# A nanobody at the β-strand edge of peptide deformylase

The target was bacterial peptide deformylase: MTSKIAQLGHPILKTKAKSVSFPLTKEDKNDIAHLLTQVAQSKGVGIAATQLYINKRIFIMCSKPNERYPDAPDMEPLVLINPEIVAMRGEPIKGWEGCLSVPAIRGLVPRSPTIDVQFFDIAGECHHITYYGFLARIFQHELDHLEGKTFVDRVESTADLMSETEWYRQHVN

The starting binder was a nanobody (VHH) of 115 residues: QLQLVESGGGLVQAGGSMRLSCAASRNIRKYDMGWHRQAPGKQRELVAKISKKGIKYADSVKGRFTISRDNTKNTVYLQMNSLKVEDTAVYYCAAFYKDLGVIYWGQGTQVTVSS

In silico complex, binder last:
């Protein structure tokens, strides 16, 4: 039985996702609705299409404060189509990441603290945005999925991996 | 998503005036709004910013430029007087919402000041 969320080791998580053409097809719209439903059910701060076995350059950002990320900014769900990073600024900052495709494990991952990005919305309009901090981290995390990478590929050493149980013991009272 | 569209740029003689407008796709009341510029071969720099804490100007434009906003029209303005050749740049409208850690950018409008 195939998991709803692709798990580390599945070939789809190593796949460079394909660009999406506009106008969106019915299949594209159904895939986006599926992504929005799944991120809401998981209470995650983002999800990439390849995690749902969809070979398309689409991800969702929907940061909300929660037990895992109490300082996360509160935002409405955002659909990002054909996202890309145009520039990165600042020295990488390590932060803890986890993902539904890598259960029970967290990694301390270096990410750029400031990024300039471009992406298209569901209407096909192009957006130019600078993200800082946690949103910059989410964007980089989700974009990696579309490049066939997970946060495990980004830790500097396996010493920067931690079981989620131990992570909660050390970081959440 | 918030989109910003600049207008009003063009060619102007030194000593002249020009007014830039930035139309936002939705309510901007919660945002710090600003104008940045990027001259050829230079980094993008803040020109003017309007927030609840007040208005800030780059030293190079103080007394010559005035930023204003009309929240009912979701529009921000930059009045540029006594223009100098060194004001030549692409001017970008920006909206900053600090609680999200995000800046929205327009696509820019060219201002060229000829001697």
């Amino acid at each position: 039985m195939t998991s709803k969320i692709a798990q580390l080791g599945h070939p789809i998580l190593k796949t460079k996702a394909k660009s999406v053409s506009f106008p969106l097809t019915k299949e594209d719209k159904n895939d986006i609705a599926h992504l929005l439903t799944q991120v809401a059910q998981s209470k995650g701060v983002g999800i990439a299409a390849t995690q749902l076995y969809i070979n398309k350059r689409i991800f969702i950002m929907c940061s909300k404060p929660n037990e895992r990320y109490p300082d996360a900014p509160d935002m409405e769900p955002l659909v990002l189509i054909n996202p890309e990073i145009v520039a990165m600024r600042g020295e990488p900052i390590k932060g803890w990441e986890g993902c539904l495709s890598v259960p029970a494990i967290r990694g301390l991952v270096p990410r750029s603290p400031t990024i300039d990005v471009q992406f298209f919305d569901i209407a096909g309009e192009c957006h130019h945005i600078t993200y800082y901090g946690f949103l910059a981290r989410i964007f980089q995390h989700e974009l990696d999925h579309l490049e066939g990478k997970t946060f495990v590929d980004r830790v500097e050493s396996t010493a920067d991996l931690m079981s989620e149980t131990e992570w909660y013991r050390q970081h959440v009272n | 998503q918030l989109q910003l569209v600049e207008s009003g740029g063009g060619l102007v003689q030194a000593g002249g005036s020009m007014r830039l407008s930035c139309a936002a796709s939705r309510n901007i009341r919660k945002y710090d709004m600003g104008w940045h510029r990027q001259a050829p071969g230079k980094q993008r720099e803040l020109v003017a910013k309007i927030s609840k804490k007040g208005i800030k100007y780059a030293d190079s434009v103080k007394g010559r430029f005035t930023i204003s906003r009309d929240n009912t029209k979701n529009t921000v303005y930059l009045q540029m007087n006594s223009l100098k050749v060194e004001d030549t740049a692409v001017y970008y409208c920006a909206a900053f919402y600090k609680d999200l850690g995000v800046i929205y950018w327009g696509q820019g409008t060219q201002v060229t000041v000829s001697s």

The site centred on a target β-strand that included His127 through Tyr132, with the target's Pro73, Met75, Leu78 and Leu135 nearby. The binder's CDR3 loop and the framework just after it lay along this strand. Backbone hydrogen bonds joined binder Gly101 to target Tyr132, binder Ile103 to target Thr130, and binder Trp105 to target His128. At the binder's N terminus, Gln1 and Gln3 rested against target His127, and Gln1 also reached target Leu78.

Residues are numbered sequentially along each chain, with no antibody numbering scheme. All the structures and effects described here were predicted by computation, and none was tested in an experiment.

## The CDR3 contacts on and beside the strand

Trial 1 made two swaps in the starting binder, G101V and V102W. Gly101 had formed the backbone hydrogen bond with target Tyr132, and Val102 had packed against target Tyr131. For the binder carrying both, the predicted association was less favorable than for the start, which remained the best design so far. The variant could not be placed reliably on the target, so its contacts were unknown. Added bulk may have crowded the paired strands, but neither swap could be blamed separately.

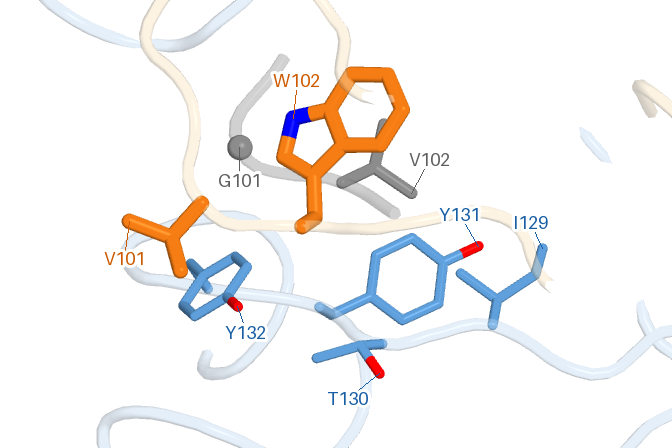
V102W and G101V are laid onto the earlier design's pose near target Ile129 to Tyr132, with old side chains in gray, new ones in orange and target residues in blue. These views use one predicted model apiece and draw its polar contacts as dashes; some don't hold up in repeat predictions, and the text doesn't count them.

Trial 2 tested L100F, at a binder leucine that had leaned on target Met75. The predicted result was a step back from the best design so far, and the swap was dropped. No dependable bound arrangement emerged. One reading was that a rigid aromatic ring needed more room than this part of the target offered.

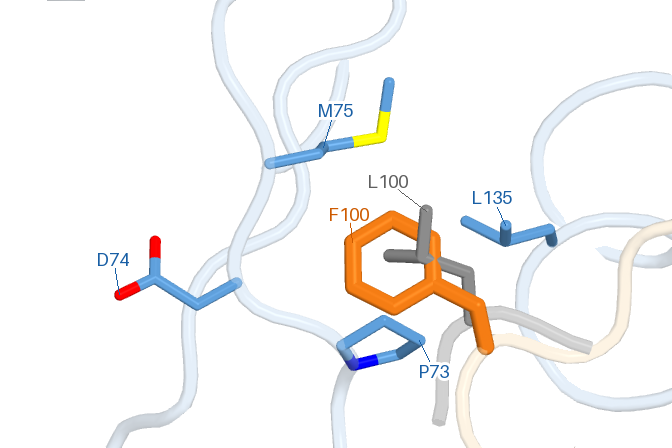
L100F is shown with target Pro73, Asp74, Met75 and Leu135.

Trial 3 made the swap Y104F, removing the hydroxyl from a binder tyrosine that had packed against target Ile129. This left a weaker predicted binder, and tyrosine stayed. The variant's position on the target was uncertain. Since the hydroxyl had shown no hydrogen bond to the target, the contacts did not explain the loss.

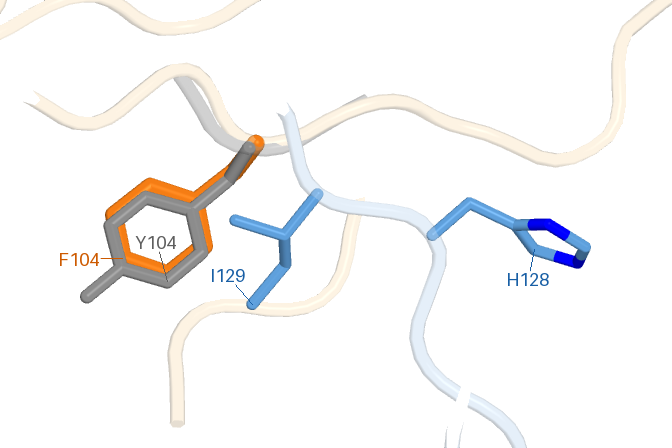
Y104F is shown with target His128 and Ile129.

Trial 4 tested L100A, shortening the binder side chain that had lain against target Met75. Compared with the best design so far, the variant showed a gain in predicted affinity, and L100A was carried forward. Ala100 only grazed target Pro73 and Leu135, while binder Gln107, in the framework, gained a hydrogen bond to target His128. With alanine ahead of leucine and phenylalanine behind it, the likely lesson was that a small residue here let the rest of the segment settle along the strand. A side chain can touch the target and still cost more than it contributes.

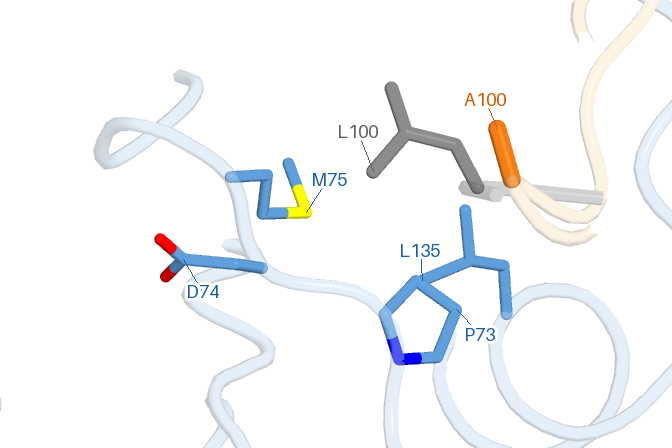
L100A is shown with target Pro73, Asp74, Met75 and Leu135.

## The side chains facing target Tyr131 and Ile129

Trial 5 introduced V102N, putting a polar amide where the binder's valine had rested on target Tyr131. With this swap, binding was predicted to stay about the same, and valine was retained. Asn102 lay against the same tyrosine. The two side chains are similar in size, which suggested that fit mattered more here than a strictly nonpolar surface.

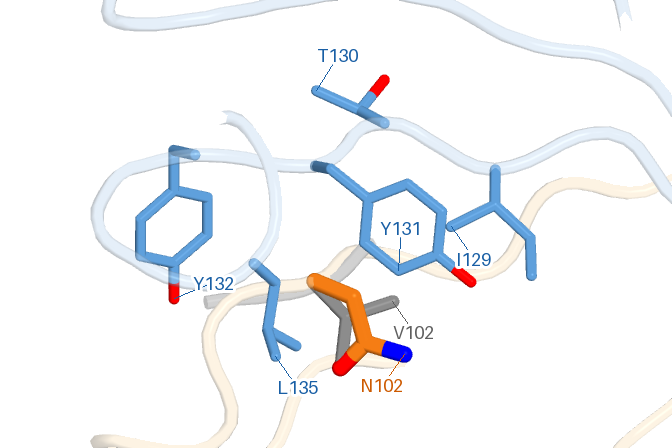
V102N is shown with target Ile129 to Tyr132 and Leu135.

Trial 6 tested Y104L, replacing the binder's aromatic contact with target Ile129 by an aliphatic side chain. The modelled association was strongly disfavored relative to the best design so far, and the swap was discarded. There was no trustworthy pose from which to read new contacts. Both phenylalanine and leucine had now fallen short of tyrosine, so hydrophobicity alone seemed insufficient. The ring and its hydroxyl may together have helped hold the loop in shape.

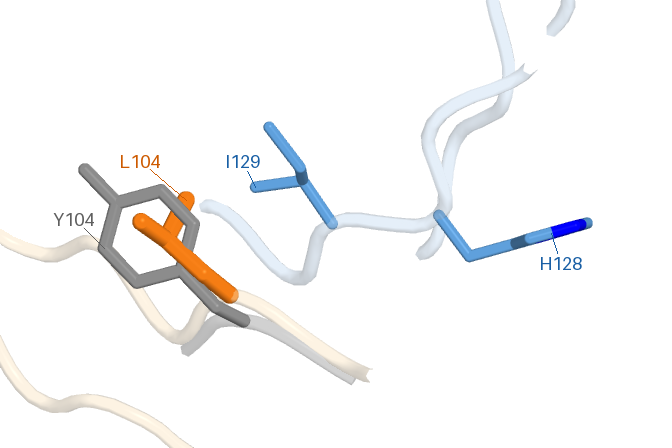
Y104L is shown with target His128 and Ile129.

## The N-terminal side of CDR3

Trial 7 reversed a charge with K98E, at a binder lysine that had made no consistent contact with the target. The prediction was a large improvement on the best design so far, and K98E was kept alongside L100A. Glu98 merely brushed target Tyr132, too little contact to explain so large a change. Electrostatic forces act beyond touching distance, so a more suitable charge on the loop was a possible cause, as was a shift in its preferred shape.

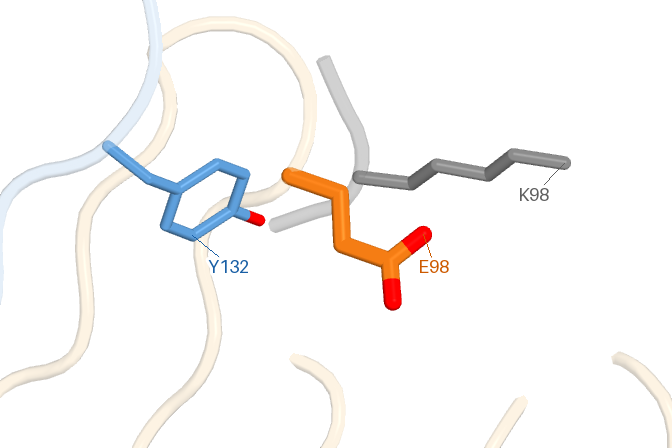
K98E is shown with target Tyr132.

Trial 8 combined F96E and D99E. Binder Phe96 had had no steady partner on the target, and binder Asp99 had only skimmed target Pro73. The pair made the design a stronger predicted binder, and both swaps were carried forward. Glu96 formed a hydrogen bond to target Tyr132, while Glu99 kept the faint contact with Pro73. A carboxylate is a good acceptor for a tyrosine hydroxyl, so the new bond was a plausible contributor, although neither swap was tested alone.

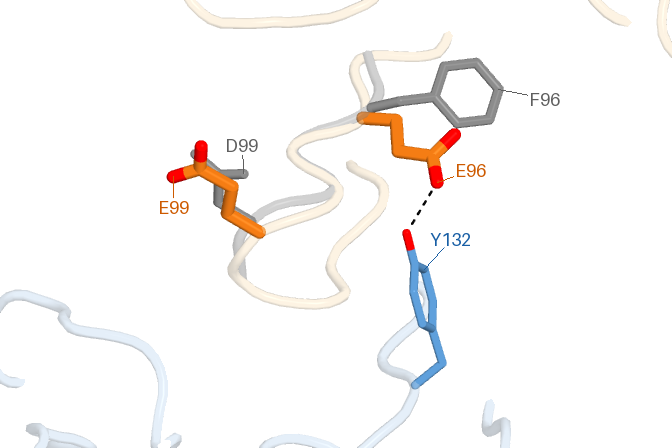
F96E and D99E are shown with target Tyr132.

## The paired strands from target Thr130 to Tyr132

Trial 9 made the swap V102R, at the binder valine that had packed against target Tyr131. Compared with the best design so far, the variant showed a large loss of computed affinity and was set aside. Yet Arg102 kept the Tyr131 contact, reached target Leu135 and hydrogen-bonded to the backbone of target Asp74. Confining a long, charged side chain and stripping away some of its water probably cost more than these contacts repaid. A preference for compact residues would also fit the tolerance of asparagine and the setback in the double swap containing tryptophan.

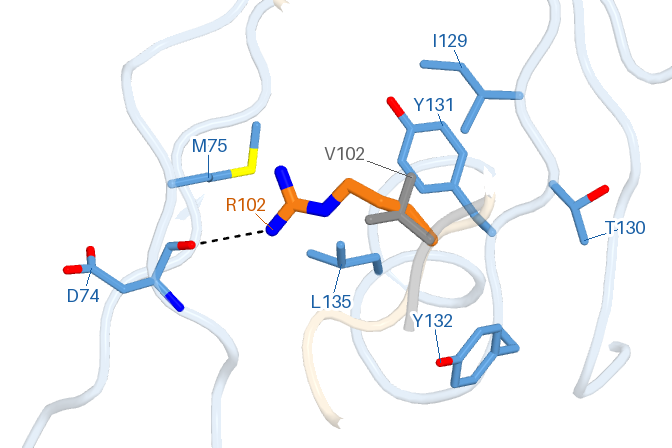
V102R is shown with target residues including Asp74, Tyr131 and Leu135.

Trial 10 tested I103F. Binder Ile103 had shared a backbone hydrogen bond with target Thr130 and packed against both Thr130 and Tyr132. With phenylalanine introduced, binding was predicted to weaken greatly, so isoleucine stayed. Phe103 preserved the same contacts, but binder Trp105 lost its packing against target His128. The larger ring may have fitted only by disturbing its neighbor along the strand.

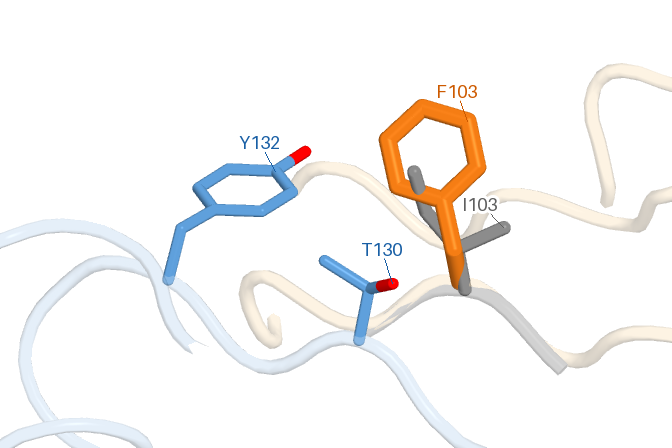
I103F is shown with target Thr130 and Tyr132.

Trial 11 tried G101V on its own, at the binder glycine whose backbone had bonded to target Tyr132. The predicted association was far less favorable than for the best design so far, and glycine was retained. Val101 kept the backbone bond and touched target Pro73. However, binder Glu96 lost its hydrogen bond to Tyr132, and binder Ile103 no longer packed against target Thr130. Glycine can adopt backbone angles that are difficult for a β-branched residue, so valine probably distorted the loop.

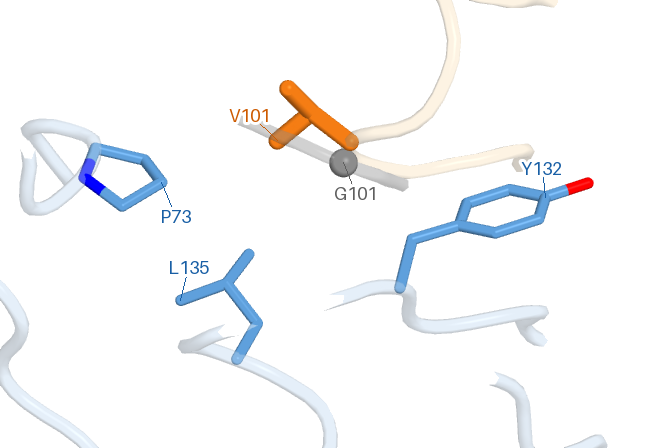
G101V is shown with target Pro73, Tyr132 and Leu135.

Trial 12 made the swap I103N, placing a polar side chain where the binder's isoleucine had spanned target Thr130 and Tyr132. The computed result was a large regression from the best design so far, and the swap was not kept. Asn103 held the backbone bond to Thr130 but lost the packing on both residues, and the bond from binder Glu96 to Tyr132 also disappeared. Together with I103F, this suggested that the position needed a nonpolar side chain of about isoleucine's size and shape.

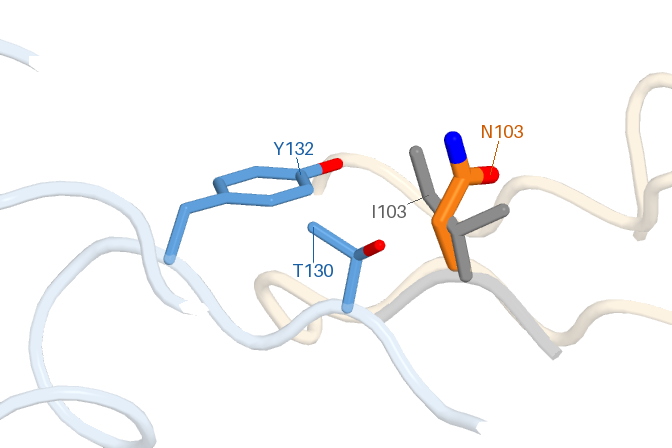
I103N is shown with target Thr130 and Tyr132.

## The CDR3 bend near target Met75 and Tyr132

Trial 13 tested Y97W, enlarging a binder aromatic residue that had made only glancing contact with target Tyr132. This left an about equally good predicted binder, and the best design so far was unchanged. Trp97 packed against target Met75, and binder Ala100 settled against target Pro73. The added contacts brought no clear benefit, perhaps because accommodating the larger ring offset them.

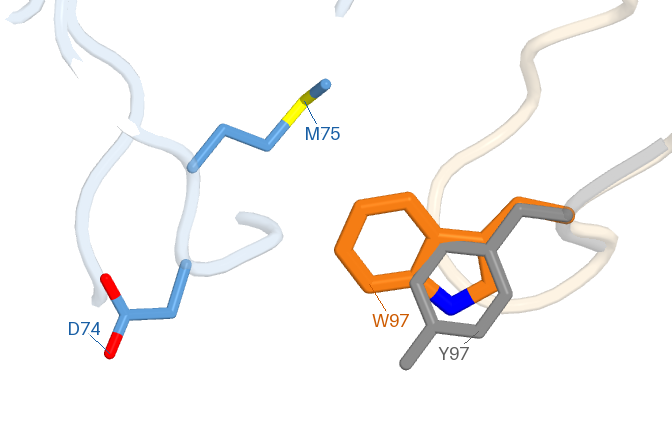
Y97W is shown with target Asp74 and Met75.

Trial 14 tested Y97D, exchanging the same tyrosine, with its light touch on target Tyr132, for a short acidic residue. In comparison with the best design so far, the variant gained predicted affinity, and Y97D was carried forward. Asp97 also did little more than graze Tyr132, so direct contacts did not explain the gain. Since tryptophan had been neutral and nearby acidic swaps had been favorable, negative charge in this stretch seemed more useful than aromatic surface.

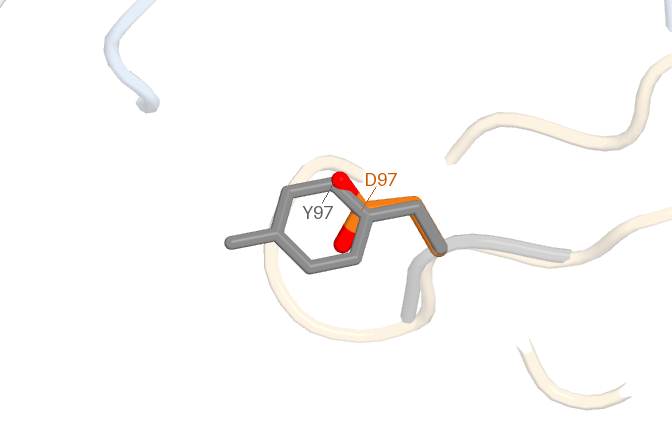
Y97D is shown with no target residue close enough to be drawn.

Trial 15 introduced G101V into this more acidic loop, where binder Gly101 still made its backbone bond with target Tyr132. With valine in place, binding was expected to weaken sharply, and the swap was dropped. Val101 kept that bond and packed against Tyr132, but binder Glu96 again lost its hydrogen bond to the same residue. The repeated loss supported the inference that glycine allowed a loop shape in which both bonds could form.

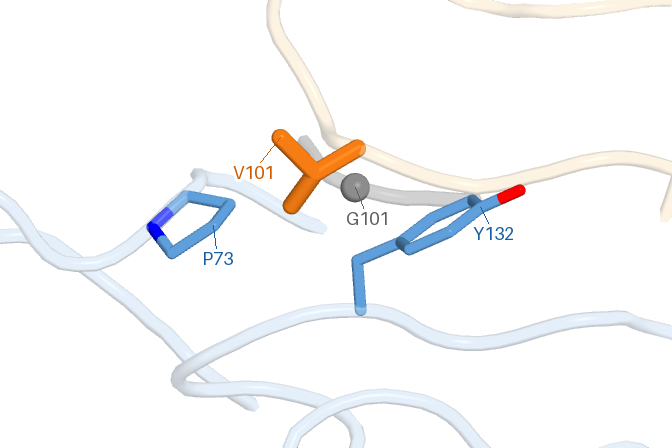
G101V is shown with target Pro73 and Tyr132.

## The interface as a whole

The best design overall came from trial 14 and carried F96E, Y97D, K98E, D99E and L100A. Its predicted binding was far better than that of the start, and its interface was modelled with confidence.

Its sequence was: QLQLVESGGGLVQAGGSMRLSCAASRNIRKYDMGWHRQAPGKQRELVAKISKKGIKYADSVKGRFTISRDNTKNTVYLQMNSLKVEDTAVYYCAAEDEEAGVIYWGQGTQVTVSS

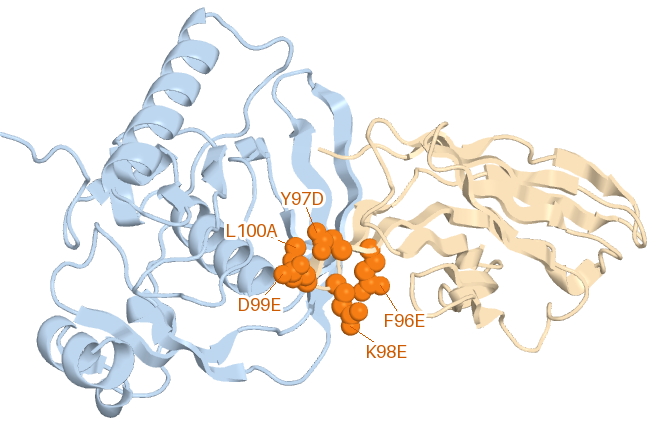
The whole final complex is shown with the target in pale blue, the binder in pale orange and the side chains that differ from the start as orange spheres.

The predictions favored a binder that paired with the target's strand through the backbones of Gly101, Ile103 and Trp105. Along this binder segment, they favored glycine at 101, a compact residue such as valine or asparagine at 102 against target Tyr131, isoleucine at 103 across target Thr130 and Tyr132, and tyrosine at 104 against target Ile129. Binder Trp105 also packed against target His128 and Ile129 and hydrogen-bonded to Thr130, while binder Gln1 and Gln3 covered target His127. These three framework positions were never varied, so their preferences remained unknown.

Just before the paired segment, the predictions favored a small residue at binder position 100 and an acidic run from 96 to 99, with Glu96 bonded to target Tyr132. Only the swaps at 97 and 98 within that run were shown to help individually. The changes to avoid were a bulky ring at 100, valine at 101, arginine at 102, phenylalanine or asparagine at 103, and phenylalanine or leucine at 104. Extra contacts were a poor guide by themselves, and every predicted gain came from changing the adjoining loop while leaving the paired segment intact.